# Redesigning an antibody Fv against a zinc-ribbon domain protein

The target is a zinc-ribbon domain-containing protein from *Massilicoli timonensis*.

Target sequence: MMILYSWGTKVKKSTYLGLRPCANCDGYTHYYLFRQVRYFSIFYIPIIQFTKSYFIGCSSCMRGTQIDKTAAKEYKERYARFPTQHHLERVFEMIQTWSAKKEGKEEKAQLLQEIGKICNFSGHEEYLENLIAEIDQGKQEEAACIEES

Starting antibody, heavy and light variable domains, each numbered sequentially from its first residue: VH: QVQLVQSGAEVKKPGSSVKVSCKASGGSSNSPLVSWVRQAPGQGLEWMGGINRNLGDANYAQKFQGRVTITADESTSTAYMELSSLRSEDTAVYYCARARGSNSDDIVYGSGIMDIWGQGTTVTVSS VL: QSALTQPASVSASPGQSITISCTGTSSDFGGHGLVSWYQQHPGKAPKLLIFDVNKRPSGVSHRFSGSKSGNTASLTISGLQAEDEADYYCASDNDMGLIVFGTGTKVTVL

Structures and outcomes alike are computed, not measured: whether a mutation helps or hurts binding is judged from how well a structure prediction model rates the modelled interface.

## Trial 1: heavy-chain S to A at position 104, light-chain G to R at position 97

The first trial paired S to A at heavy-chain position 104, in CDR-H3, with G to R at light-chain position 97, in CDR-L3. The pair was predicted to bind more weakly than the starting design, which therefore remained the template, the best design so far on which each trial builds. In the template, the backbone of heavy-chain S104 hydrogen-bonded to the target's K13, and light-chain G97 sat at the edge of contact with the target's T9 and K10. The variant's modelled placement was too uncertain to show what replaced these contacts. One plausible reason for the drop is that R97 brought a positive charge close to K10, which is also positive, though the trial cannot separate the two mutations.

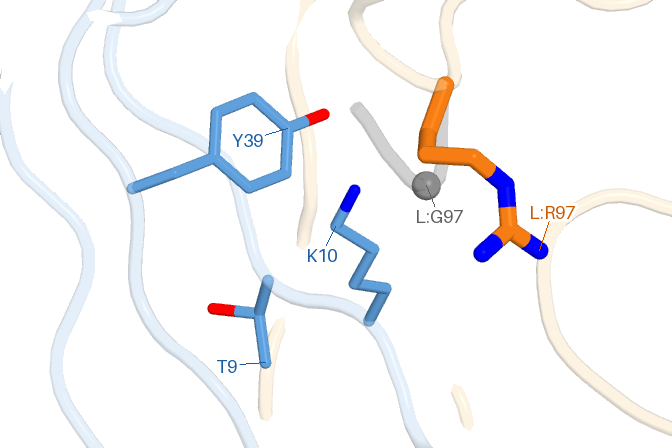
Close-up of the light-chain G to R mutation at position 97 near the target's T9, K10 and Y39, with the old side chain gray, the new one orange and the target's residues blue. In every panel, a dashed line is a polar contact in that particular model; some don't hold up in repeat predictions, and the text doesn't count them.

## Trial 2: heavy-chain N to F at position 52

This trial made one change, N to F at heavy-chain position 52, in CDR-H2. The variant outperformed the template in silico, so F52 was carried forward. N52 had made no steady contact with the target, whereas F52 packed against the target's M62. A large nonpolar ring probably suits the nonpolar methionine better than a polar amide does. Nearby, heavy-chain S28 also gained a hydrogen bond to the backbone of the target's N24. Because the mutation was made alone, the predicted gain belongs to it.

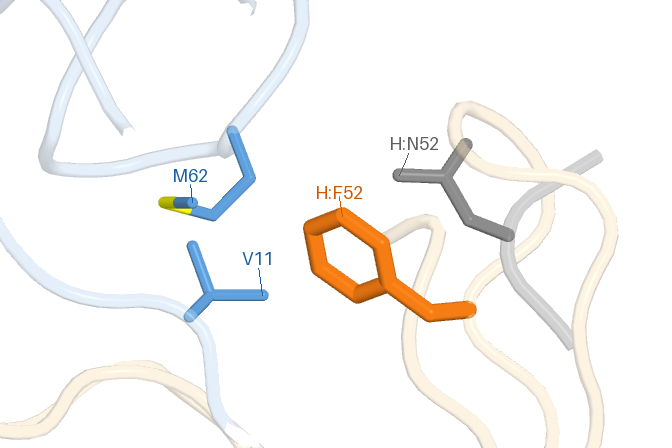
Close-up of the heavy-chain N to F mutation at position 52 beside the target's V11 and M62.

## Trial 3: heavy-chain D to T at position 57, light-chain N to Y at position 94

Here D became T at heavy-chain position 57, in CDR-H2, and N became Y at light-chain position 94, in CDR-L3. Together they ranked far worse in the predictions, and the template stayed as it was. Heavy-chain D57 had hydrogen-bonded to the target's Q36 and formed salt bridges with its R38 and K52, while light-chain N94 only skimmed K10. No reliable placement emerged for the variant, so its new contacts are unknown. Threonine has no charge and cannot form those salt bridges, which probably contributed, but the tyrosine may have mattered too.

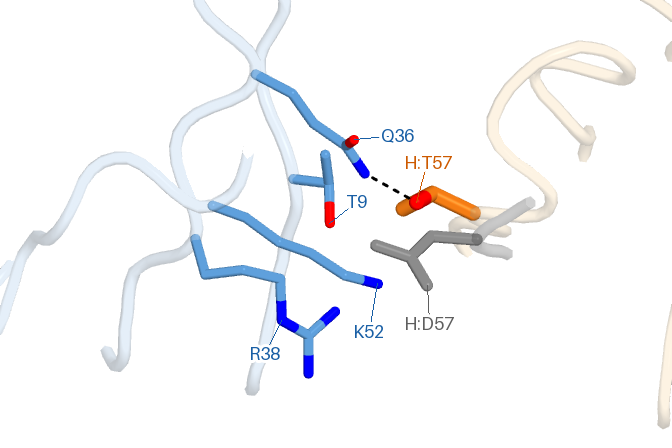
Close-up of the heavy-chain D to T mutation at position 57 with the target's T9, Q36, R38 and K52.

## Trial 4: heavy-chain S to G at position 104 and D to W at position 105, light-chain L to Y at position 98

Three mutations were combined: S to G at position 104 and D to W at position 105, neighbors in CDR-H3 of the heavy chain, and L to Y at position 98 in CDR-L3 of the light chain. The combination was predicted to bind much more weakly, and none of it was kept. In the template, the backbone of heavy-chain S104 hydrogen-bonded to the target's K13, D105 lay close to the same lysine, and light-chain L98 lay near W7 and G8. The variant could not be placed with confidence. Replacing an acid near a lysine with a bulky, uncharged tryptophan is a likely handicap, but the blame cannot be divided among the three.

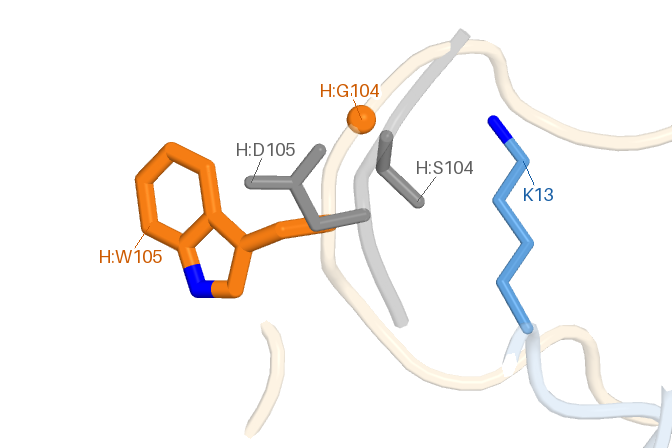
Close-up of the heavy-chain S to G mutation at position 104 and D to W mutation at position 105 near the target's K13, with the variant laid onto the earlier design's pose.

## Trial 5: heavy-chain F to Y at position 52, light-chain L to V at position 98

This trial changed F to Y at heavy-chain position 52 in CDR-H2, and L to V at light-chain position 98 in CDR-L3. The variant underperformed the template in silico, so F52 and L98 stayed. F52 had been packing on the target's M62, and L98 had been lightly touching W7 and G8. The variant's modelled position was again too unsure to read. Tyrosine keeps the ring but adds a polar hydroxyl, which may fit less well beside methionine; the smaller valine could equally be responsible.

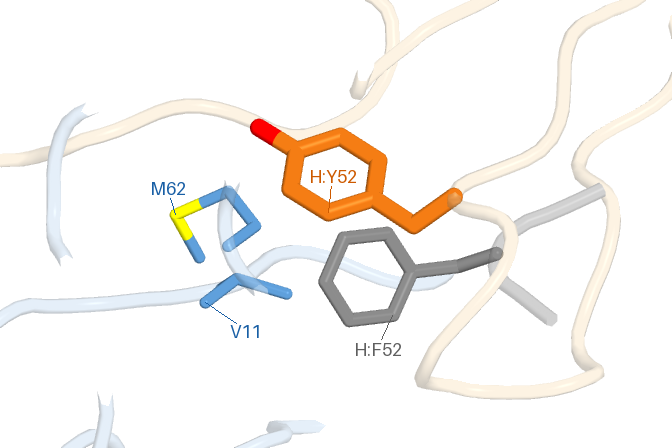
Close-up of the heavy-chain F to Y mutation at position 52 beside the target's V11 and M62.

## Trial 6: light-chain N to D at position 94 and M to I at position 96

Both mutations fell in CDR-L3 of the light chain: N to D at position 94 and M to I at position 96. The pair was predicted to bind more tightly than the template, and both were carried forward. D94 stayed at the margin of the target's K10, as N94 had been, but now offered a negative charge to that positive residue, a plausible benefit. I96 kept the backbone-to-backbone hydrogen bond with the target's T9 and the packing on G8 and Y39. It gave up W7, F40 and S41 and picked up S6 and P46. Which mutation contributed more is unresolved.

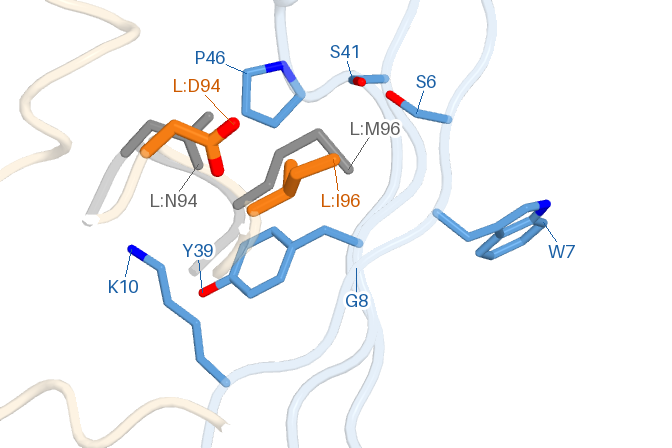
Close-up of the light-chain M to I mutation at position 96 and N to D mutation at position 94 among the target's S6, W7, G8, K10, Y39, S41 and P46.

## Trial 7: heavy-chain D to L at position 57, light-chain D to E at position 94 and D to T at position 95

D became L at heavy-chain position 57 in CDR-H2, while in CDR-L3 of the light chain D became E at position 94 and T at position 95. This variant ranked far worse in silico, and the template did not change. Heavy-chain D57 had been hydrogen-bonding to the target's Q36 and forming a salt bridge with K52. Light-chain D94 lay near K10, and the backbone of D95 hydrogen-bonded to K10. The new contacts could not be modelled reliably. Leucine is nonpolar and can replace neither the charge nor the hydrogen bond of D57, a probable part of the loss, although the light-chain mutations may have added to it.

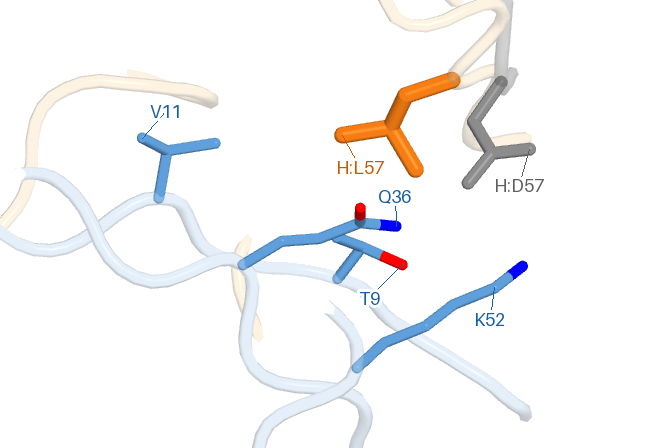
Close-up of the heavy-chain D to L mutation at position 57 near the target's T9, V11, Q36 and K52.

## Trial 8: heavy-chain L to I at position 33 and G to R at position 56

Two heavy-chain mutations were tried: L to I at position 33, in CDR-H1, and G to R at position 56, in CDR-H2. The variant ranked better than the template in the predictions, and both mutations were carried forward. Neither new side chain touched the target steadily; L33 had only grazed M62. The changes appeared elsewhere. Heavy-chain N30 gained a hydrogen bond to the target's N24, F52 shifted its packing from M62 to T9, Y109 moved the opposite way, and light-chain I96 lost G8. These contacts do not explain the predicted gain.

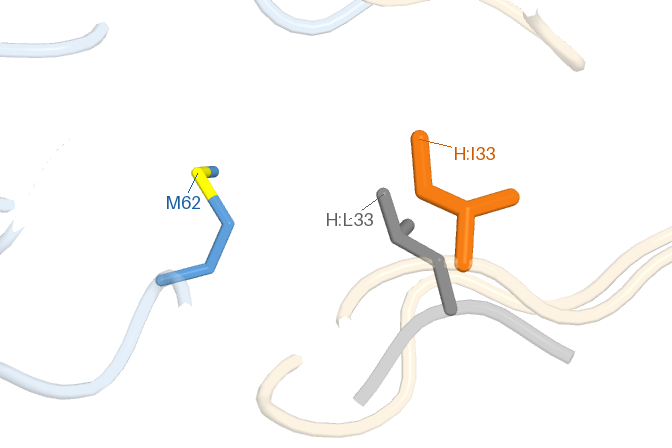
Close-up of the heavy-chain L to I mutation at position 33 near the target's M62.

## Trial 9: heavy-chain D to E at position 106, V to T at position 108 and I to G at position 113

All three mutations lay in CDR-H3 of the heavy chain: D to E at position 106, V to T at position 108 and I to G at position 113. The trio outperformed the template in silico and became part of it. D106 had made no steady contact, whereas E106 packed on the target's K10 and K12 and formed salt bridges with both. The longer acidic side chain probably reaches the lysines more easily. T108 kept the packing on K10 that V108 had made, and position 113 stayed out of contact. Heavy-chain D57 lost its salt bridge with K52 and packed on T9 instead. The new salt bridges are the clearest change, but the trial does not isolate them as the cause.

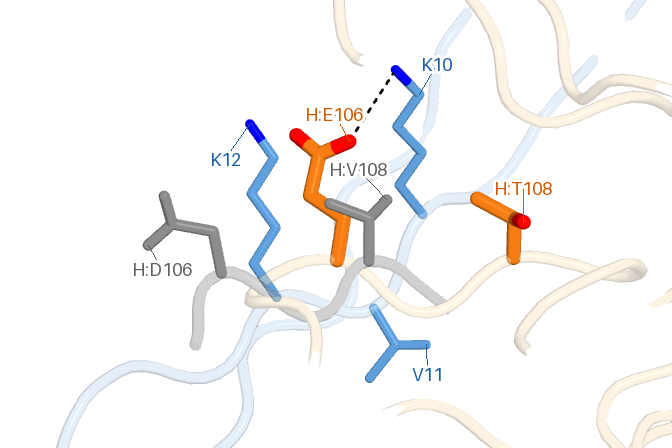
Close-up of the heavy-chain D to E mutation at position 106 and V to T mutation at position 108 near the target's K10, V11 and K12, with the old binder laid onto the new pose.

## Trial 10: heavy-chain V to F at position 34 and N to D at position 103, light-chain F to I at position 29

The heavy chain took V to F at position 34 in CDR-H1 and N to D at position 103 in CDR-H3, and the light chain took F to I at position 29 in CDR-L1. The three were together predicted to bind more tightly than the template, and all were kept. N103 had only brushed the target's K13; with D103, the backbone at that position hydrogen-bonded to it. An acid beside a lysine is also a sensible charge match. Positions 34 and 29 made no steady contact before or after. Heavy-chain Q62 gained packing on Y44, while heavy-chain I107 lost F34 and light-chain I96 lost S6. The share of each mutation is unknown.

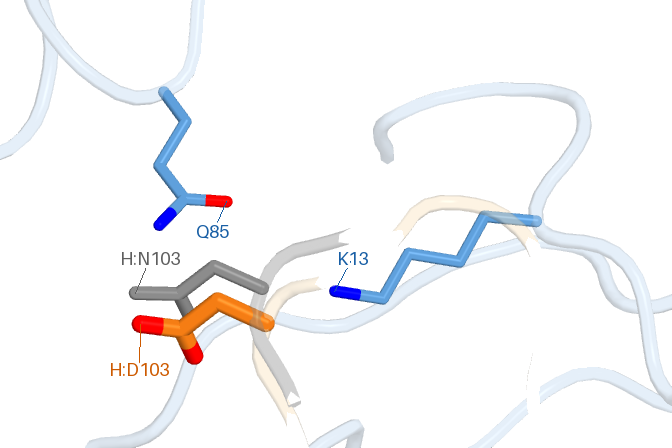
Close-up of the heavy-chain N to D mutation at position 103 near the target's K13 and Q85.

## Trial 11: heavy-chain L to M at position 55 and E to Q at position 106

This trial changed L to M at position 55, in CDR-H2, and E to Q at position 106, in CDR-H3, both in the heavy chain. The variant was predicted to bind far more weakly, so L55 and E106 remained. M55 packed on the target's Q36 and F55 just as L55 had. Q106 still packed on K12, but a hydrogen bond to K10 replaced the salt bridges with K10 and K12. Losing the negative charge between two lysines is the likelier reason, though the methionine was not tested alone. A regained salt bridge between heavy-chain D57 and K52 did not rescue the prediction.

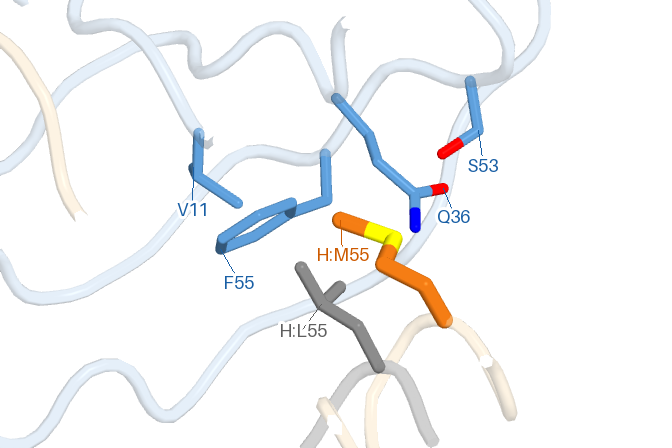
Close-up of the heavy-chain L to M mutation at position 55 with the target's V11, Q36, S53 and F55.

## Trial 12: light-chain D to Y at positions 94 and L to Y at position 98

Two tyrosines entered CDR-L3 of the light chain, replacing D at position 94 and L at position 98. The variant ranked worse than the template in silico, and neither was kept. D94 had sat near the target's K10, but Y94 made no steady contact. Y98 exchanged L98's packing on G8 for packing on W7 and a hydrogen bond to that residue's backbone. Meanwhile the heavy chain lost packing by N30 on C25, N59 on W7 and Q65 on Y5. Removing the negative charge near K10 may have hurt, and the new contacts at W7 did not make up the difference.

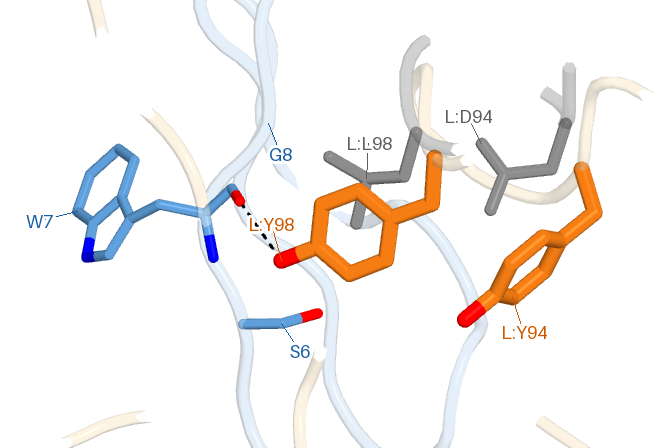
Close-up of the light-chain L to Y mutation at position 98 and D to Y mutation at position 94 near the target's S6, W7 and G8.

## Trial 13: heavy-chain E to Q at position 106 and I to E at position 107

Neighboring residues in CDR-H3 of the heavy chain were changed, E to Q at position 106 and I to E at position 107. The pair underperformed the template in silico and was dropped. E106 had formed salt bridges with the target's K10 and K12; Q106 was left only near K13. I107 had packed on V11 and M62, with a backbone-to-backbone hydrogen bond to V11. E107 lost that packing, and its backbone paired with K13 instead. A charged side chain probably suits the nonpolar V11 and M62 poorly, and the lost salt bridges may have compounded the problem.

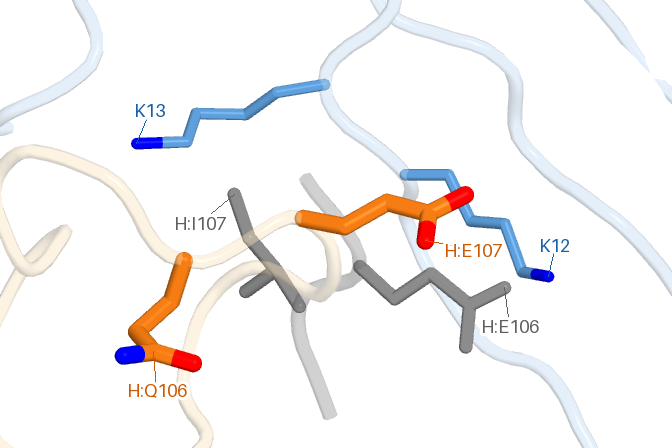
Close-up of the heavy-chain I to E mutation at position 107 and E to Q mutation at position 106 near the target's K12 and K13, with the old binder laid onto the new pose.

## Trial 14: light-chain D to N at position 28

The single mutation was D to N at light-chain position 28, in CDR-L1. It ranked about level with the template in the predictions and was not carried forward. Neither D28 nor N28 made steady contact with the target, so removing the charge there plausibly mattered little. Small shifts occurred elsewhere: light-chain D95 gained packing on the target's P46, and heavy-chain Q62 lost its hydrogen bond to Y44 and its packing there.

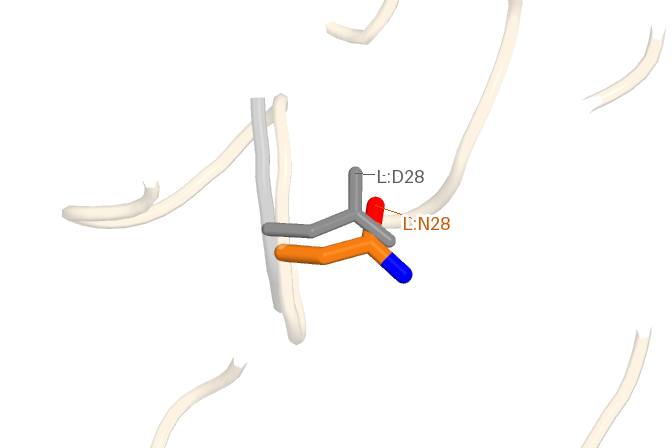
Close-up of the light-chain D to N mutation at position 28, with no target residue close enough to be drawn.

## Trial 15: heavy-chain G to P at position 101

G was changed to P at heavy-chain position 101, in CDR-H3. The variant was predicted to bind about as tightly as the template, which was left unchanged. G101 had made no steady contact, while P101 packed on the target's S60 and M62. Against that, heavy-chain N30 lost its packing on C25, and N59 lost its hydrogen bond to R38. The gains and losses may roughly cancel.

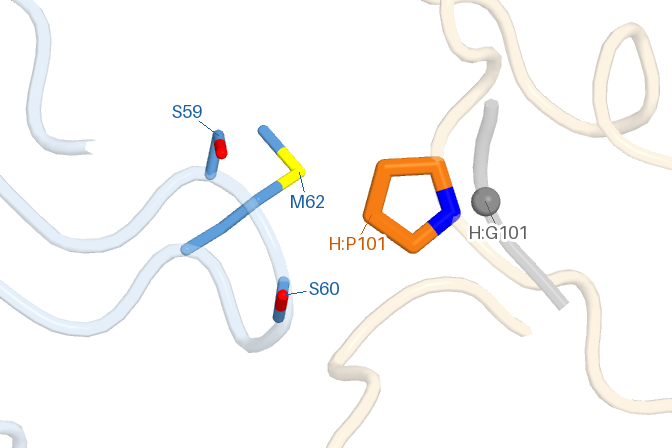
Close-up of the heavy-chain G to P mutation at position 101 near the target's S59, S60 and M62.

## Trial 16: heavy-chain S to F at position 29, A to T at position 99 and G to P at position 101

The heavy chain received S to F at position 29 in CDR-H1, with A to T at position 99 and G to P at position 101 in CDR-H3. The trio ranked worse than the template in silico, and none was adopted. F29 and T99 made no steady contact with the target, and P101 now only brushed S60. Packing was lost by N30 on C25, D57 on T9 and N59 on W7. Since P101 alone had been roughly neutral, the decline points to F29, T99 or their combination with the proline, but the contacts do not show how.

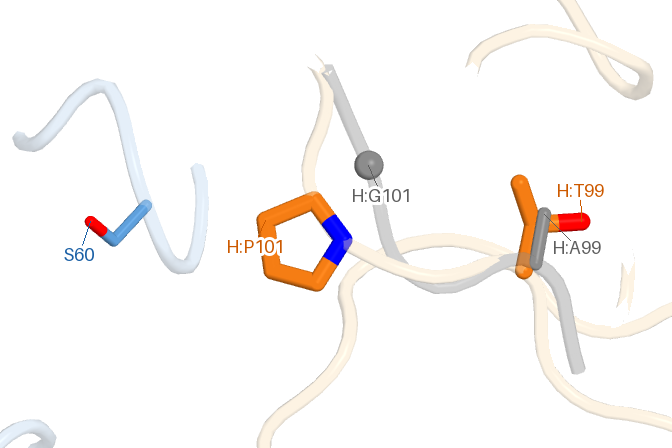
Close-up of the heavy-chain G to P mutation at position 101 and A to T mutation at position 99 near the target's S60.

## The final design

The best design overall was the template that emerged from trial 10, predicted to bind far more tightly than the starting antibody. Its heavy chain carried I33, F34, F52, R56, D103, E106, T108 and G113; its light chain carried I29, D94 and I96.

Final antibody, heavy and light variable domains: VH: QVQLVQSGAEVKKPGSSVKVSCKASGGSSNSPIFSWVRQAPGQGLEWMGGIFRNLRDANYAQKFQGRVTITADESTSTAYMELSSLRSEDTAVYYCARARGSDSDEITYGSGGMDIWGQGTTVTVSS VL: QSALTQPASVSASPGQSITISCTGTSSDIGGHGLVSWYQQHPGKAPKLLIFDVNKRPSGVSHRFSGSKSGNTASLTISGLQAEDEADYYCASDDDIGLIVFGTGTKVTVL

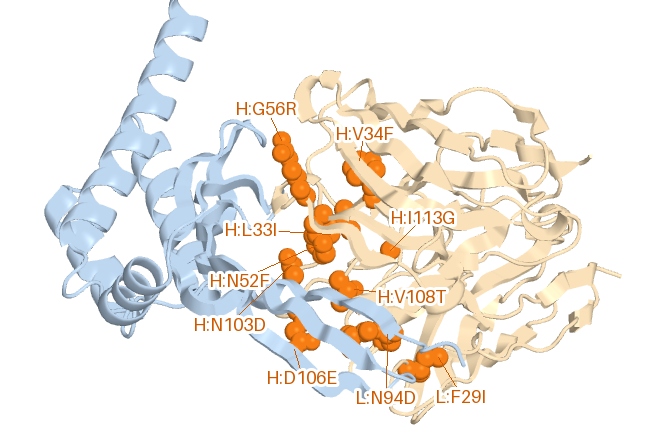
The whole final complex, with the target in pale blue, the binder in pale orange and the side chains that differ from the start shown as orange spheres.

## What this target wants from a binder

The target presents a positively charged patch, and the predictions favor meeting it with acids. In the heavy chain, D57 faces Q36 and R38, and both trials that replaced it ranked far worse in silico, though always alongside other mutations. E106 faces K10 and K12; both trials with glutamine there also fell, again in company. D103 and D105 lie by K13, where an acid is a reasonable choice. In the light chain, D94 near K10 is favored more tentatively, and arginine at position 97 is best avoided.

Between these charges, the predictions favor nonpolar side chains. Heavy-chain F52 has the firmest support, having been tested alone, and it packs on T9, V11 and M62 in the final model. Heavy-chain I107 belongs against V11 and M62, where glutamate looked unsuitable. Heavy-chain L55 packs on Q36 and F55, and light-chain I96 on G8, Y39 and P46. Light-chain L98 is best left alone, since every trial that changed it ranked worse, though never by itself.

Finally, heavy-chain positions 33, 34, 56 and 113 and light-chain position 29 changed within favorable groups without touching the target steadily, so their individual value remains open. Extra contacts are no guarantee either: proline at heavy-chain position 101 gained some without any predicted benefit.